A binder for this site on the 16S rRNA methyltransferase RsmD from Eubacteriales had to meet a chemically mixed surface, where leucine, alanine, proline and tyrosine lay among acidic and basic side chains. Covering nonpolar groups is generally favorable, but stripping water from their charged neighbors is costly unless new polar partners replace it.

Target sequence: MRIIAGRSKGRILESIKGRNTRPTSDKVKEALFNIIQGRIPESIVLDIFAGTGNLGLESLSRGANRAIFIDNDIKAVKTIKRNCYNLGYEKQSEIYRNDAARGLTELSKRDILFDIIFMDPPYGRGYEEPLLQLIYDLNILHNDGIIVIEHDSKTVLPIRIAGLYCYDSRKYGGTGVSFYRKE

The starting design was a helical minibinder of 93 residues: HETEGERERRIRDTKRMAQALSRLISAVSEAGNNPDTPEALSLMREAARNAARAGMSIETFLIHVDLFLKLSKLNPEAKSRIRARLEALFRAQ

The predicted pose of the binder on its target:
Amino acid sequence: MRIIAGRSKGRILESIKGRNTRPTSDKVKEALFNIIQGRIPESIVLDIFAGTGNLGLESLSRGANRAIFIDNDIKAVKTIKRNCYNLGYEKQSEIYRNDAARGLTELSKRDILFDIIFMDPPYGRGYEEPLLQLIYDLNILHNDGIIVIEHDSKTVLPIRIAGLYCYDSRKYGGTGVSFYRKE
Amino acid sequence: HETEGERERRIRDTKRMAQALSRLISAVSEAGNNPDTPEALSLMREAARNAARAGMSIETFLIHVDLFLKLSKLNPEAKSRIRARLEALFRAQ
């Protein structure tokens, strides 16, 4: 996986050893960031289920102000820390080992609102809808902010959940990407 | 346009909801794999009360409980007992 654009264009991200995951397509990542590119400069970004930090680090490369990363896997956390160090983003990054719900709840205790929240939960586990409900109820999304969800293309997500609505949805082979904002 | 008083109430209600959720996930975590202790029961009772006071519906409450349990590393028997106790405590509100 590589950084596609911005200050770190072309840099290779370290992978997580021993993880049997399908590599995210550069094509899907490029398409996703083309859709949201106007929102990235100076943004505060949250990357939950962050893995290698791919989406949060791409955002930093494209001019995001800060990125916060949450992953429950210690190997992922170590990989994110190394990628942030290698790319020079340590001072713009916060990296937490936590499950998504606990991490989100801890963040809600701070006076922080996110412009962009990425999440790429494990497919087929039913995390998407409850996480949307939680993000809304914790009030951690800016009024003009967005939530970007990667999911199995076969998964049907609701048009509305809580006070969020899906304003765009794209399909790239087996991967779906859905975009939510506050109503 | 929202009035100043309406804005202040909305902000307060939002903080109450976030605080109730923070207490709920803490109650789930601190109950742990031994959820029948008096301490665990007290935390769950308080969490259910705070969620009800924040205006949470039973449906929304259980969505959050189920997510917190699903993401936890608790054993299945503890998850089942915590889920049942929190539902009963919330319905009793």

All structures and outcomes described here were predictions, with no measurements behind them.

The variant T14H/L71W altered binder T14, which lay on helix 1 against target N139, and binder L71, which reached from helix 3 to target D99, A101 and Y127. Its predicted engagement with the target faded, and the starting design remained the running best. The histidine kept the contact with N139, while the tryptophan added target F49 and A100. The contacts did not explain the decline, although the indole may have been too bulky.

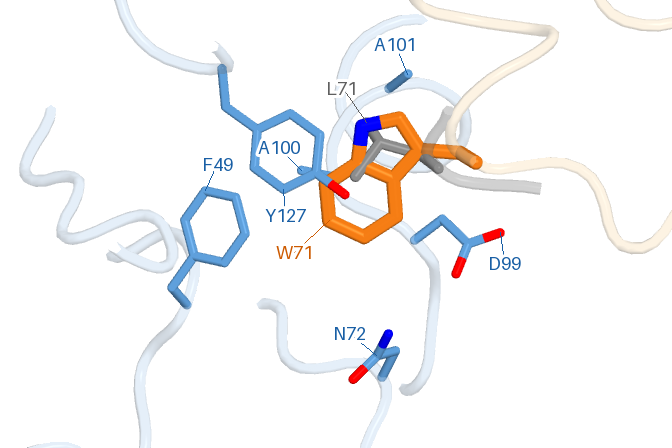
L71W among target F49, D99, A101 and Y127, with the old side chain gray, the new one orange and target residues blue. Dashes in these pictures mark polar contacts in a single prediction; the description keeps to bonds found in a majority of the models.

In S22T/K70R, the original serine had grazed target T105 and K109, and the lysine had rested on target Y127 while hydrogen-bonding to the R125 backbone. Modelled affinity seemed to stay about where it was, and the pair was not kept. Threonine leaned on K109, and arginine added a bond to the backbone of target G126. Both probably preserved the existing chemistry.

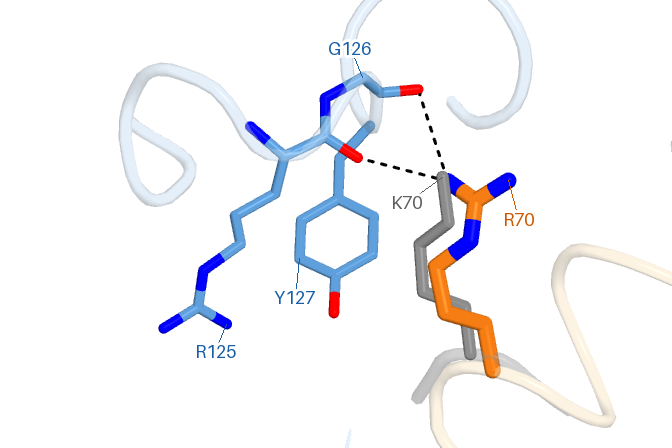
K70R beside target R125, G126 and Y127.

S29D/T60M replaced a serine hydrogen-bonded to target R102 and a threonine at the fringe of target Q133 and D137. The prediction classed it as roughly affinity-neutral, leaving the running best unchanged. Aspartate formed a salt bridge with R102, while methionine remained peripheral. The cost of desolvating the charges may have offset their attraction.

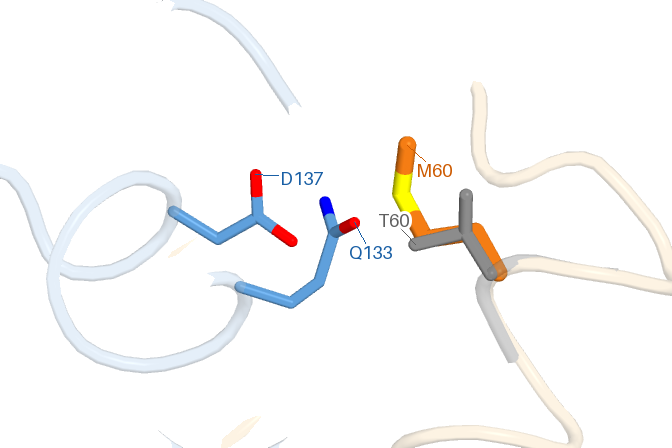
T60M near target Q133 and D137.

I25M/L67I changed binder I25, which sat against target A101, R102 and T105, and binder L67, which covered target P130, L131 and L134. Binding was expected to fall sharply. Methionine lost A101, and isoleucine met only target P130 and Q133. Branching nearer the backbone plausibly kept it from the two target leucines, though the effects of the two substitutions could not be separated.

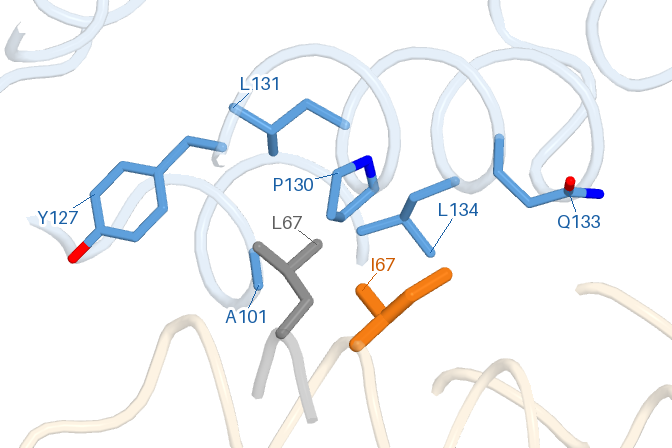
L67I with target P130, L131, Q133 and L134.

S22M/L71G lengthened the serine near target T105 and K109 and removed the side chain that met target D99, A101 and Y127. Predicted engagement faded greatly, and no reliable bound arrangement emerged. Glycine would leave that patch uncovered and could also destabilize helix 3.

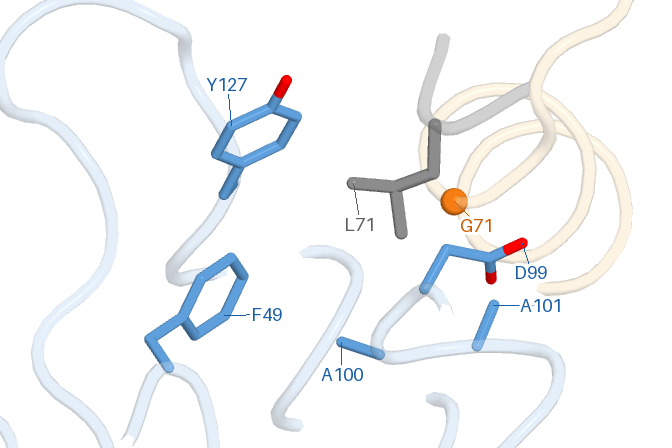
L71G laid onto the earlier pose, near target D99, A101 and Y127.

I25L/L71R exchanged the isoleucine on target A101, R102 and T105 and the leucine on target D99, A101 and Y127. The pair appeared to leave computed affinity far lower. Arginine formed a salt bridge with D99 and a hydrogen bond to Y127, but the binder shifted and neither new residue reached A101. The polar gains apparently could not replace the nonpolar fit.

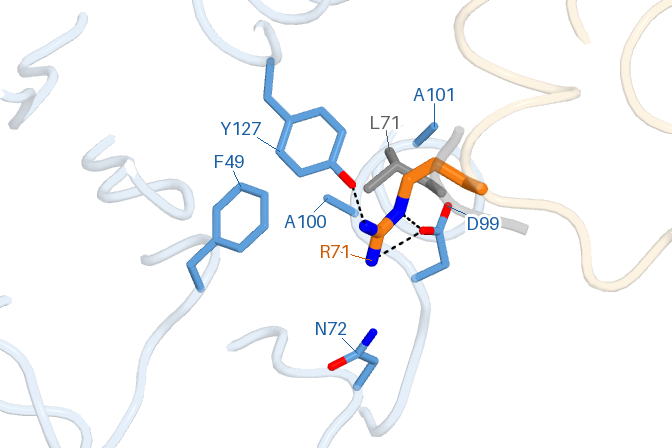
L71R with target D99, A101 and Y127.

In L21K/L71I, the substituted leucines had contacted target D137 and L138 from helix 1, and target D99, A101 and Y127 from helix 3. The predicted classification was strongly affinity-reducing, and the binder could not be placed with confidence. A charge beside L138, a β-branched residue at binder position 71, or both may have been responsible.

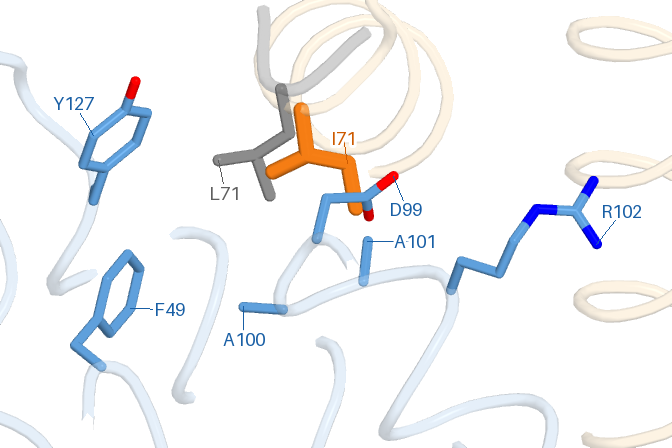
L71I superimposed on the earlier pose, beside target D99, A101 and Y127.

L21Y/K73E enlarged the leucine on target D137 and L138 and reversed the charge of a binder loop lysine close to target R97. The model expected binding to fall steeply. Tyrosine added target L134 and a hydrogen bond to D137, while glutamate found no stable partner. However, binder H64 lost its own bond to D137, and binder S29 its bond to target R102, suggesting that the ring disturbed established interactions.

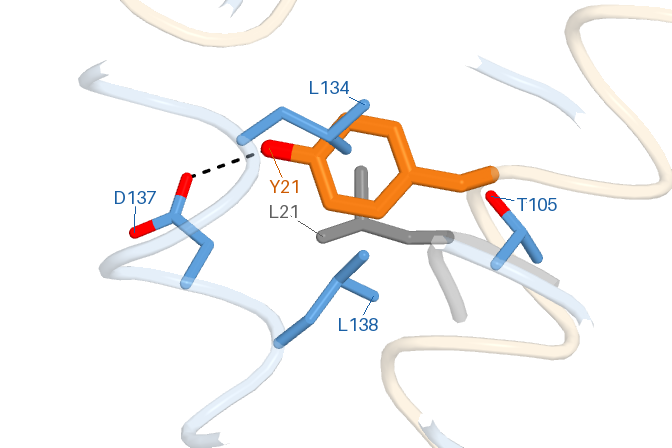
L21Y against target L134, D137 and L138.

L21P/H64Q replaced the same leucine along with the histidine that lay across target Q133, L134 and D137 and bonded to the aspartate. Modelled engagement weakened severely, with no dependable complex to inspect. Proline probably disrupted helix 1, and glutamine may not have reproduced the packing of the histidine ring.

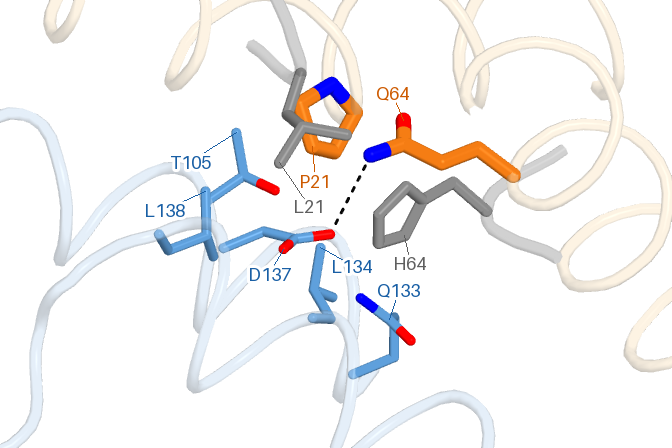
L21P/H64Q with target Q133, L134, D137 and L138.

S22L/F68I changed the serine bordering target T105 and K109 and the phenylalanine resting on target A101 and L134. It seemed to leave predicted affinity much lower. The placement of the binder became uncertain, so loss of aromatic packing was only a plausible explanation.

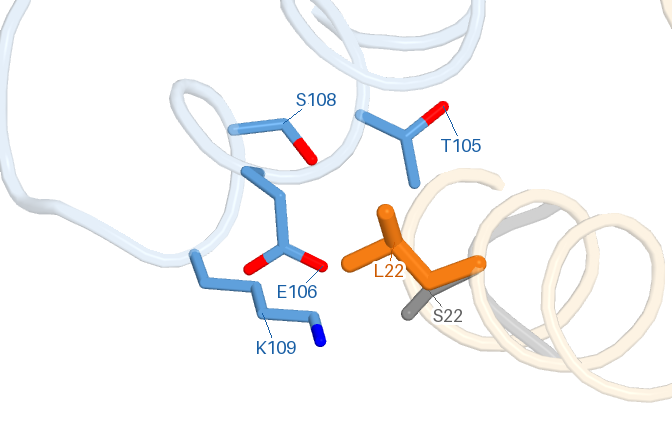
S22L laid onto the earlier pose, near target T105 and K109.

T14V/L21A removed the hydroxyl from the residue touching target N139 and shortened the leucine on target D137 and L138. The prediction classed it as affinity-enhancing, and it became the running best. Valine retained N139, while alanine only skimmed the surface. Binder A18 gained a backbone-to-backbone hydrogen bond with D137, and binder F68 moved from target L134 to R102. Helix 1 may have settled more closely, although neither substitution could be credited alone.

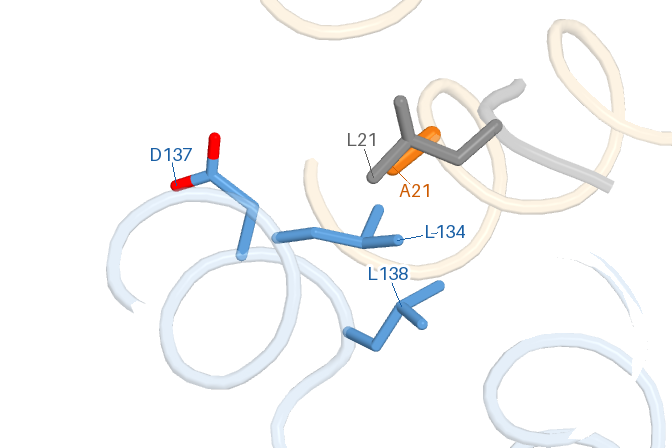
L21A near target L134, D137 and L138.

On this background, E30R/L71M altered a glutamate without a lasting target partner and the leucine that now touched target F49, D99, A100, A101 and Y127. Binding was expected roughly to hold, and neither substitution was retained. Arginine stayed unengaged, while methionine traded F49 for target L131. A flexible nonpolar chain of similar size apparently could stand in for leucine.

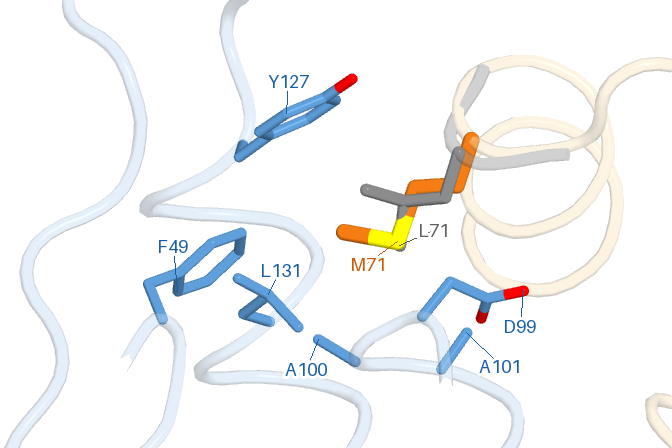
L71M among target F49, A101, Y127 and L131.

A18G/I25F replaced the alanine that bonded to the target D137 backbone and touched L138, together with the isoleucine on target A101, R102 and T105. Predicted engagement remained about steady, so the running best stood. Glycine kept the backbone bond, which needs no side chain, but lost L138. Phenylalanine preserved the contacts of the isoleucine, which may explain its acceptance.

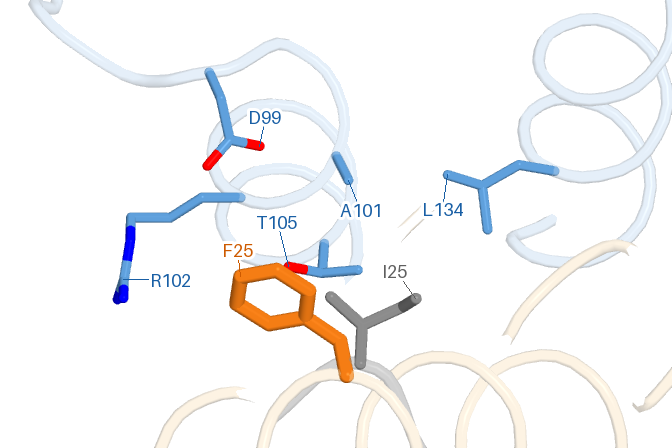
I25F against target A101, R102 and T105.

A18Q/H64L changed that same alanine and the histidine that bonded to target D137 while covering Q133 and L134. Computed affinity appeared far lower, and no trustworthy pose was found. Leucine could not supply the side-chain hydrogen bond, and glutamine may have crowded the closely apposed backbones.

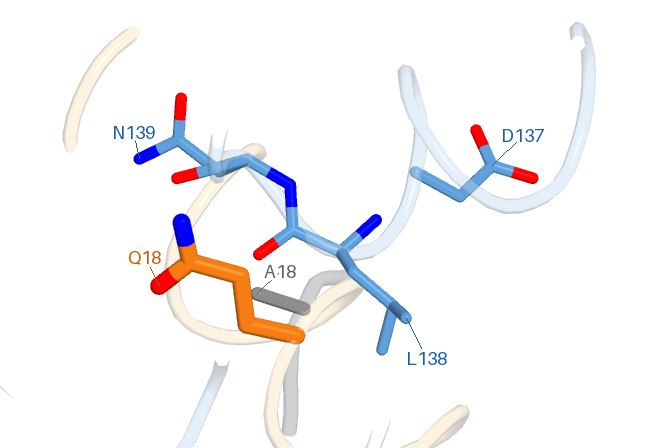
A18Q superimposed on the earlier pose, beside target D137, L138 and N139.

In A21D/L67F, the alanine had lightly brushed target L134, D137 and L138, and the leucine had fitted against target P130, L131 and L134. The variant was predicted to be strongly affinity-reducing, and its bound geometry was unresolved. Repulsion between the new aspartate and D137, and crowding by the phenyl ring, were both possible causes.

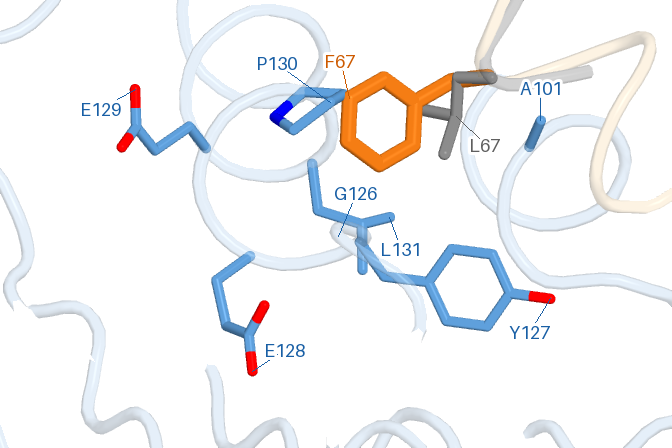
L67F laid onto the earlier pose, near target Y127, P130 and L131.

L67F/F68A enlarged that leucine while truncating its binder neighbor, then in contact with target A101 and R102. The model expected a large fall in binding and gave no convincing complex. A ring at binder position 67 apparently could not make up for one removed from position 68.

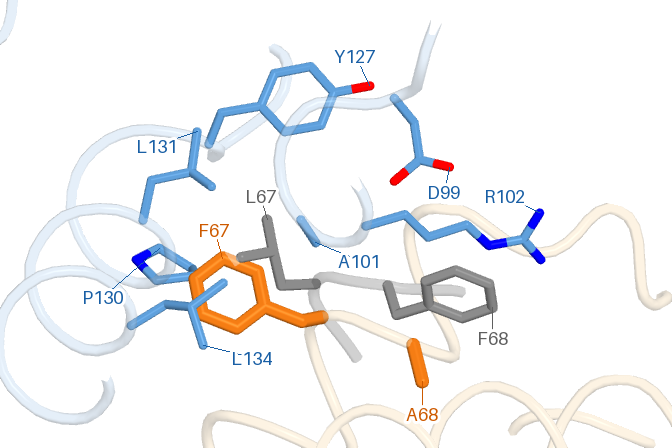
L67F/F68A with target A101, R102, P130, L131 and L134.

F68M/K70Y replaced the phenylalanine on target A101 and R102 and the lysine lying along target Y127. Predicted engagement faded markedly. Tyrosine still met Y127, but methionine made no persistent contact, and the binder shifted, losing the backbone bond between its A18 and target D137. Every variant lacking binder F68 fared poorly, suggesting that its ring helped seat helix 3, though it was never changed alone.

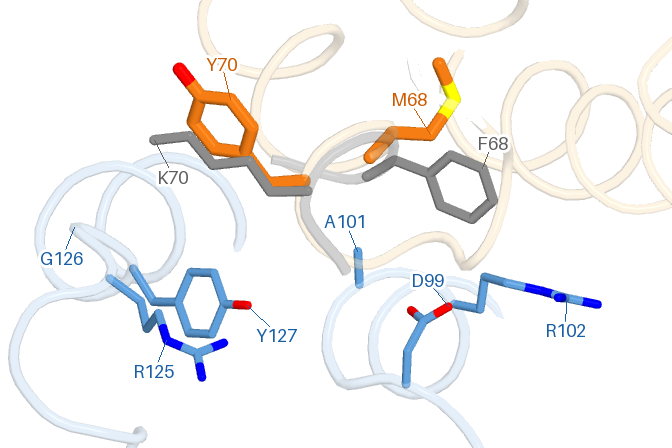
F68M/K70Y with target A101, R102, R125 and Y127.

A21L/A40G restored leucine where alanine had skimmed target L134, D137 and L138, and changed a helix 2 alanine that had no steady target contact. The pair seemed to leave predicted affinity higher, and it became the running best. Neither new residue engaged the target consistently. Instead, helix 1 lay differently: binder R7 and I11 took over target N139 from binder V14, while binder M17 and A18 lost their contacts with target D137. Any benefit was probably indirect, and the contacts did not reveal which substitution produced it.

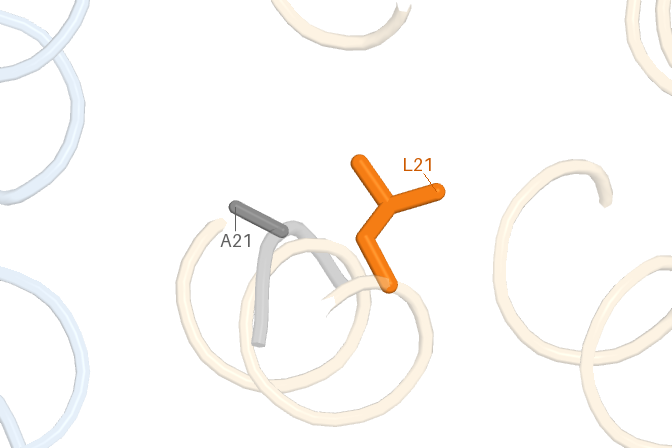
A21L, with the old binder laid onto the new pose and no target residue close enough to draw.

This design was the best overall, with predicted binding far better than at the start. Because position 21 had reverted, it differed from the starting design only by T14V/A40G.

Final sequence: HETEGERERRIRDVKRMAQALSRLISAVSEAGNNPDTPEGLSLMREAARNAARAGMSIETFLIHVDLFLKLSKLNPEAKSRIRARLEALFRAQ

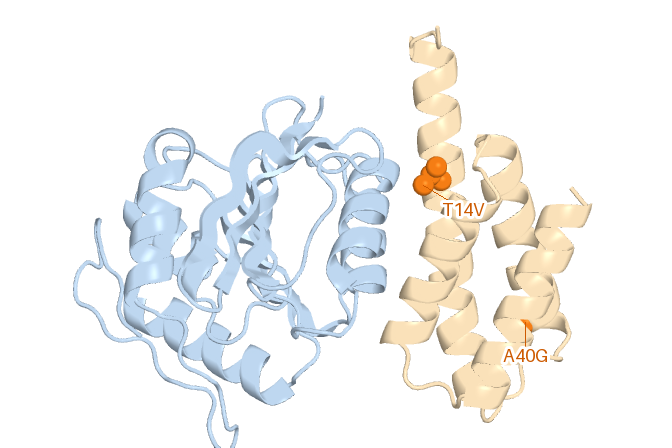
The final complex, with the target pale blue, the binder pale orange and the side chains differing from the start as orange spheres.

Taken together, the predictions favored a nonpolar core on binder helix 3. Leucine at position 67 covered target P130, L131 and L134, phenylalanine at 68 lay over target A101, R102 and L134, and leucine or methionine at 71 fitted against target D99, A101 and Y127. Polar contacts flanked this core, with binder H64 bonding to target D137 and lysine or arginine at 70 reaching the target R125 backbone. Helix 1 was more adaptable. In the final model its R7 and I11 met target N139, its V14 and K15 met target D137 and S108 respectively, and its S22 and S26 bonded to target R102.

Since substitutions always came in pairs, the cautions remained inferences. The predictions disfavored replacing binder H64, L67 or F68, placing glycine, arginine, isoleucine or tryptophan at 71, and introducing a charge, proline or tyrosine at 21. Variants with an added salt bridge brought no predicted gain, and the favored designs kept the close nonpolar fit of helix 3 while letting helix 1 settle beside it.